Varying a nanobody against nitrogen regulatory protein P-II 1

The nanobody covers a mostly helical surface of nitrogen regulatory protein P-II 1 from Eubacteriales, where small and aliphatic side chains lie among charged and polar ones. Structures and outcomes here are computed rather than measured, each outcome reflecting how a structure prediction model rates a variant's interface.

Target: MKKIEAIVRPEQIEILKDALLKAKINGITINQVFGCGNQYGWTEYHRGTEIIMNTLPKVEFKIVVPDDRLEEIISIIVQNSQTGEVGDGKIFVTEVIDCIRIRSGERGNAAL

Starting nanobody: QVQLVESGGGSVQAGGSLRLSCAASGYTFRPIAYGWFRQAPGKEREGVAALEYFRKETYYADSVKGRFTVSLDNAKNTVYLQMNSLKPEDTALYYCAAANAPLDDFEDESEYAYWGQGTQVTVSA

Numbering is sequential along each chain, not by an antibody scheme. In the starting design, CDR1 residues F29 and I32 rest on the target helix around S75. In CDR2, F54 lies against the same helix and R55 forms a salt bridge with the target's E72. CDR3 reaches from the target's Q79 and N80 across to A19, K22 and A23. Each variant is made from the baseline, the best design so far, and compared with it.

1. Mutating F to Y at position 29, in CDR1, leaves predicted binding about the same. Tyrosine keeps the packing against the target's I74, S75 and V78, and its backbone gains a hydrogen bond to Q79. The extra hydroxyl seems tolerated but brings no clear benefit, so F29 stays.

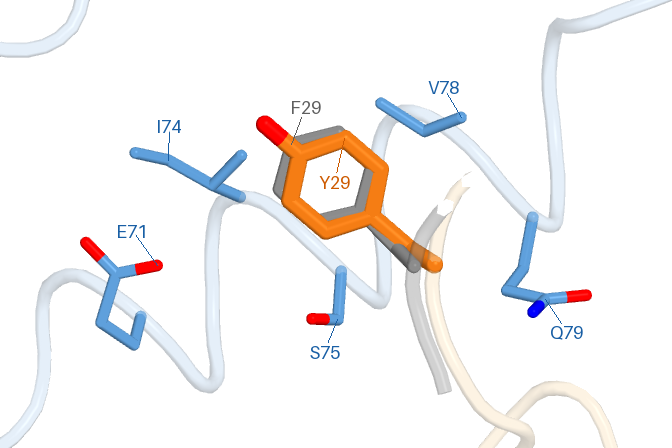
F to Y at position 29 beside target residues I74, S75, V78 and Q79, with the old side chain gray, the new one orange and the target blue. Dashes in these pictures mark polar contacts in a single prediction; the text follows the consensus of the predictions, so the two can differ.

2. With D to W at position 104, in CDR3, the variant scores level with the baseline. Aspartate only grazes the target's K22, whereas tryptophan packs against it, and the binder's R55 now lies near the like-charged K24 of the target. Added contact need not mean a better design, and D104 is kept.

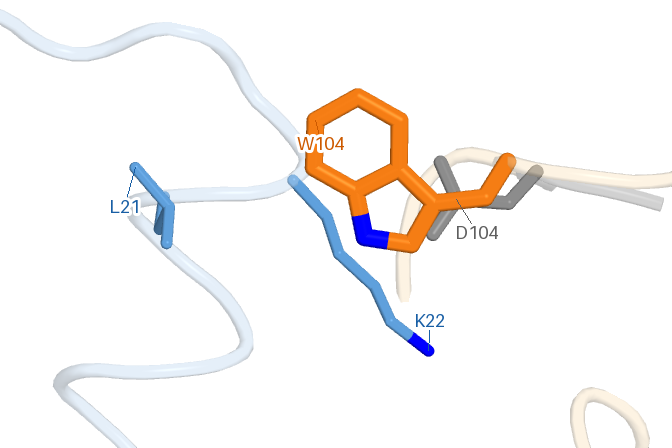
D to W at position 104, with target residues L21 and K22.

3. Changing T to F at position 28, in CDR1, makes little difference to the modelled interface. Threonine brushes the target's V78 and Q82, and phenylalanine brushes only Q82. The larger side chain apparently finds nothing to settle against, and T28 remains.

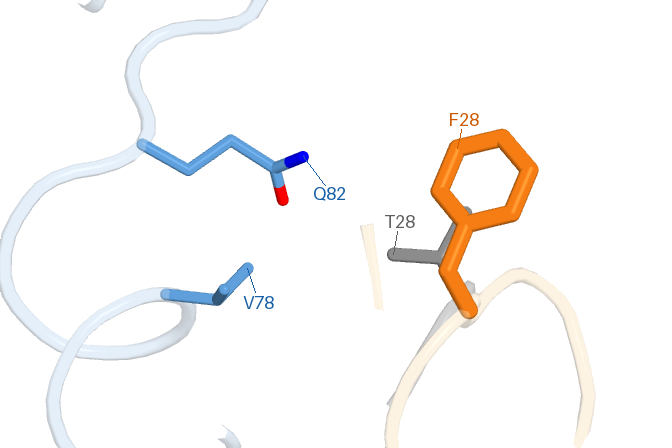
T to F at position 28, with target residues V78 and Q82.

4. Combining F to S at position 29 with E to Y at position 111, in CDR3, gives a far poorer predicted binder. The model no longer places the nanobody with confidence. Serine lacks the ring that covers the target's I74, S75 and V78, and tyrosine lacks the charge that pairs with K22. Either loss could be responsible, and both mutations are dropped.

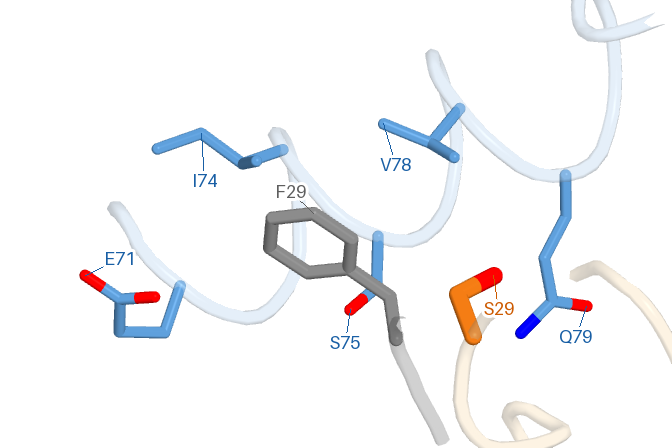
F to S at position 29, with target residues I74, S75, V78 and Q79.

5. On its own, F to I at position 29 is predicted to impair binding. Isoleucine still touches the target's S75 and V78 and gains a backbone hydrogen bond to Q79, but loses I74. Since it too is hydrophobic, the result suggests that a flat ring suits this patch better than a branched chain. F29 is retained.

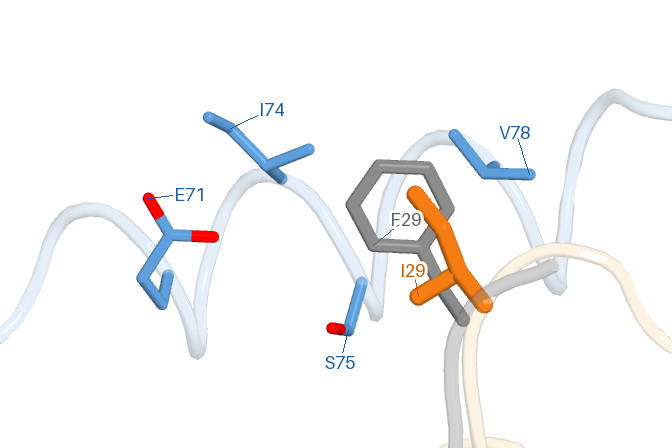
F to I at position 29, with target residues I74, S75 and V78.

6. The modelled interface deteriorates sharply with F to G at position 54 and R to I at position 55, both in CDR2. No reliable placement emerges. Glycine removes the ring that lies on the target's E71, E72 and S75, while isoleucine cannot supply arginine's salt bridge to E72. Their separate effects cannot be read from this pair, which is discarded.

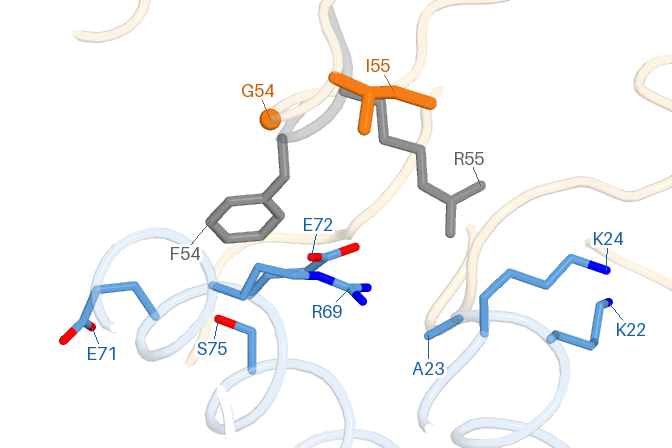
F to G at position 54 and R to I at position 55, laid onto the earlier design's pose near target residues A23, E71, E72 and S75.

7. A variant with F to W at position 29 scores about the same as the baseline. Tryptophan covers the target's I74, S75 and V78 and extends to Q79. Elsewhere, the binder's R55 gains a hydrogen bond to the backbone of the target's K22, and D104 packs against that lysine. There seems to be room for a larger ring but no reward for it, so F29 stays.

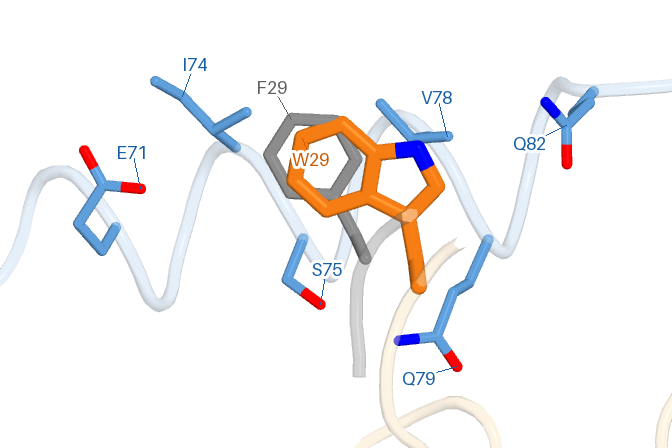
F to W at position 29, with target residues I74, S75, V78 and Q79.

8. Made alone, R to I at position 55 scores below the baseline. Arginine pairs with the target's E72 and donates a hydrogen bond to the backbone of A23, whereas isoleucine makes no lasting contact. These polar links appear to outweigh the cost of placing arginine near the target's R69, and R55 is kept.

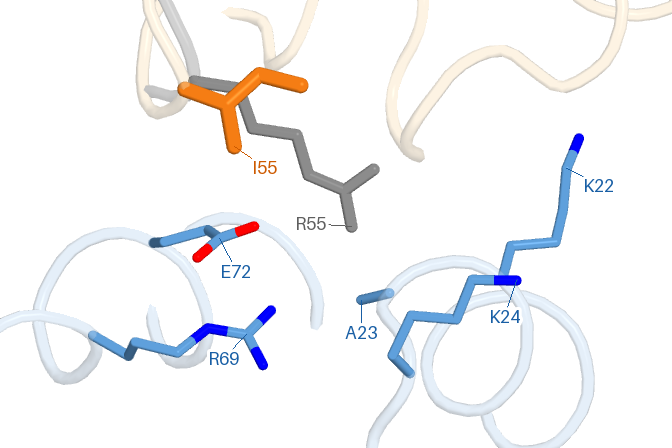
R to I at position 55, with target residues A23, R69 and E72.

9. Mutating R to E at position 55 yields a poorer predicted binder. The salt bridge and the hydrogen bond to the target's A23 disappear, and glutamate sits close to the like-charged E72. Together with the isoleucine variant, this points to a preference for a long, positive side chain. The baseline is unchanged.

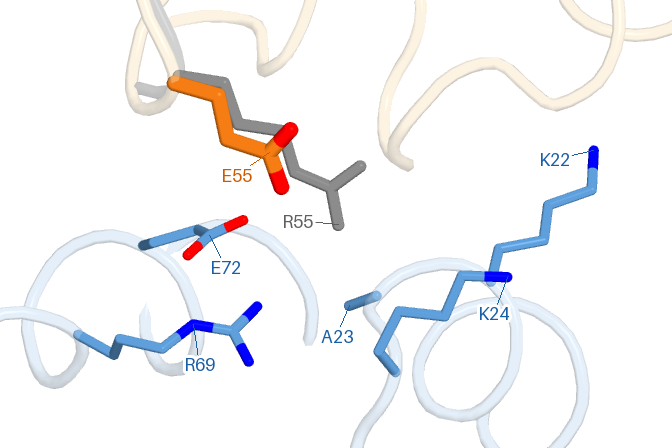
R to E at position 55, with target residues A23, R69 and E72.

10. With R to P at position 30, in CDR1, the modelled interface improves. Arginine's backbone forms a hydrogen bond with the target's Q79, while proline only skims S75 and Q79. A backbone bond to Q79 now comes from the neighbouring F29 instead. Proline restricts backbone motion and may hold the loop in a useful shape, though the contacts alone do not explain the gain. P30 joins the baseline.

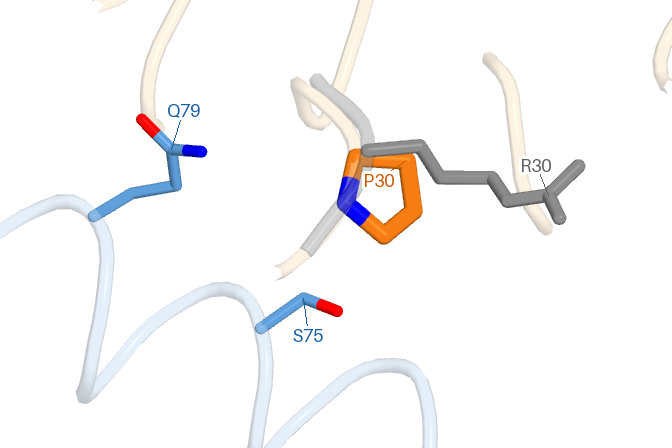
R to P at position 30, with target residues S75 and Q79.

11. Together, P to E at position 102 and E to W at position 111, both in CDR3, score far below the baseline. The model finds no convincing binding arrangement. In the baseline, P102 nestles against the target's K22, A23 and I76, and E111 pairs with K22. Putting a charge on a largely nonpolar patch and removing a salt bridge could each be costly. Neither mutation is kept.

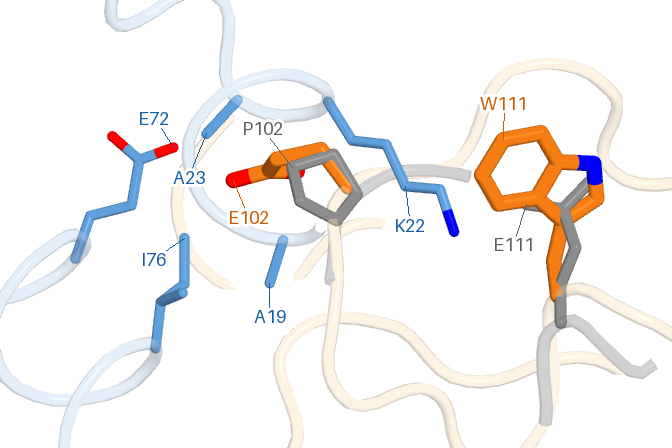
P to E at position 102 and E to W at position 111, with target residues K22, A23 and I76.

12. Pairing F to V at position 29 with F to R at position 54 is predicted to impair binding severely. The nanobody's position becomes uncertain. Both rings that lie along the target helix from E71 to V78 are gone, and arginine's possible attraction to E71 and E72 does not rescue the pair. Both phenylalanines stay.

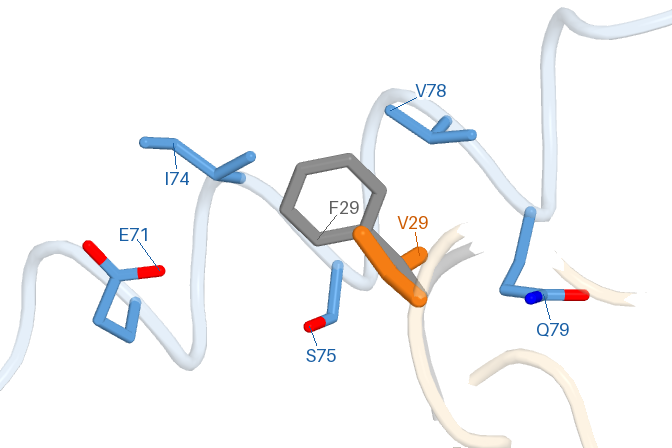
F to V at position 29, with target residues I74, S75, V78 and Q79.

13. The single mutation F to L at position 54 makes a much poorer predicted binder. Phenylalanine spreads over the target's E71, E72 and S75, but with leucine the model cannot settle on a pose. Hydrophobicity alone seems insufficient, and a broad, flat face probably matters. The mutation is dropped.

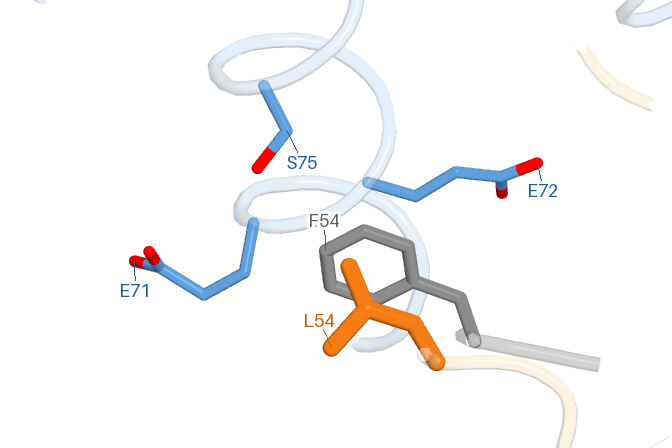
F to L at position 54, with target residues E71, E72 and S75.

14. Changing N to R at position 100, in CDR3, is predicted to improve binding. Both residues pack on the target's Q79 and use their backbone to hydrogen bond with N80. Arginine's longer chain may cover this polar surface more fully, but the similar contacts leave the cause unclear. R100 is carried forward alongside P30.

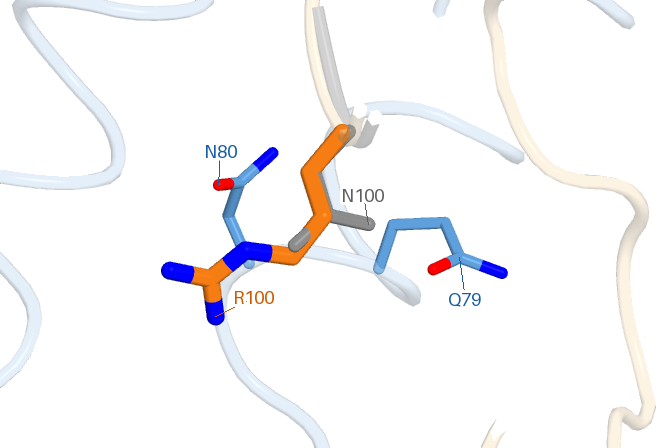
N to R at position 100, with target residues Q79 and N80.

15. With F to T at position 29 and F to H at position 54, the modelled interface deteriorates. Threonine keeps the target's S75 and V78 and the backbone bond to Q79, but loses I74. Histidine stays on E71 and E72 and trades packing on S75 for a hydrogen bond. Smaller side chains at either site could account for the decline, and the pair is set aside.

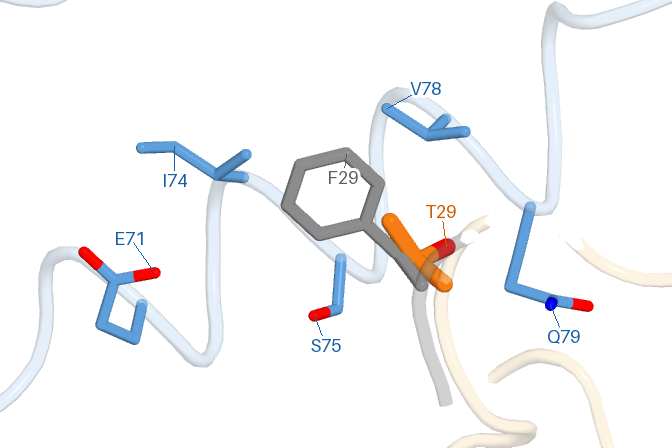
F to T at position 29, with target residues I74, S75, V78 and Q79.

16. The combination of F to H at position 29 and F to Y at position 54 scores above the baseline. Histidine keeps the target's S75 and V78 and the backbone bond to Q79. It also loses I74, so that contact appears dispensable. Tyrosine preserves the packing on E71, E72 and S75 and adds a hydrogen bond to S75. Keeping two rings while adding a polar link may explain the gain, though neither mutation can be credited alone. Both enter the baseline.

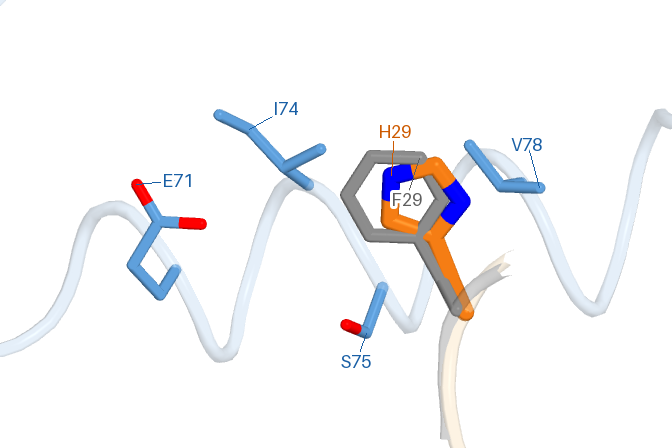
F to H at position 29, with target residues I74, S75 and V78.

17. Mutating T to A at position 28 is predicted to impair binding. In this baseline, threonine forms a hydrogen bond with the target's Q82, and alanine has no stable contact. The binder's H29 gains packing on I74 and a hydrogen bond to S75, apparently without compensating. Phenylalanine was tolerated here earlier, so the hydroxyl may matter only in the present loop. T28 is retained.

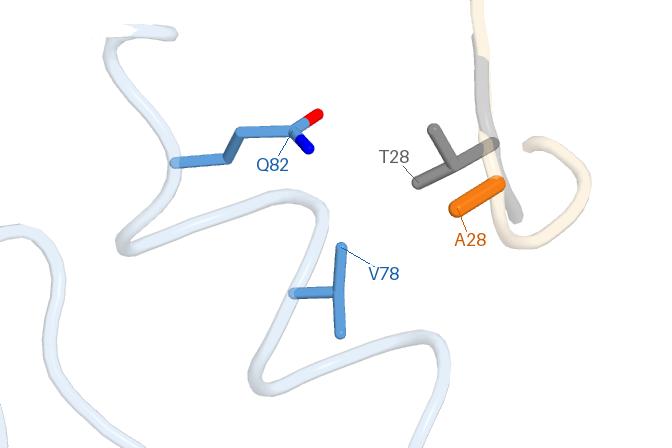
T to A at position 28, with target residues V78 and Q82.

The best design overall is variant 16, carrying H29, P30, Y54 and R100. It is a far better predicted binder than the starting nanobody, and its interface is modelled with confidence.

Final nanobody: QVQLVESGGGSVQAGGSLRLSCAASGYTHPPIAYGWFRQAPGKEREGVAALEYYRKETYYADSVKGRFTVSLDNAKNTVYLQMNSLKPEDTALYYCAAARAPLDDFEDESEYAYWGQGTQVTVSA

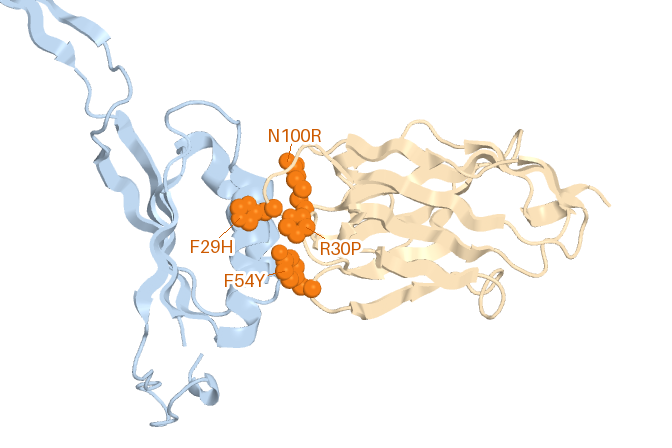
The final complex, with the target pale blue, the nanobody pale orange and side chains that differ from the start as orange spheres.

On this target, the predictions favor two aromatic rings along the helix bearing S75. Binder position 54, over the target's E71, E72 and S75, does best with phenylalanine or tyrosine. Position 29, over S75 and V78, accepts rings of several sizes, with histidine appearing in the best design beside Y54. Arginine at position 55 is favored for reaching the target's E72 and the A23 backbone.

Around this core, the predictions favor proline at binder position 30, arginine at 100 against the target's Q79 and N80, and threonine at 28 beside Q82. The binder's P102, on the target's K22, A23 and I76, and E111, paired with K22, seem worth preserving, although they were changed only in double mutants. I32 and A101 also pack at the interface but were never varied.

The predictions argue against nonaromatic side chains at positions 29 and 54, and against an aliphatic or acidic one at 55. Extra bulk at 28, 29 or 104 brings no predicted gain.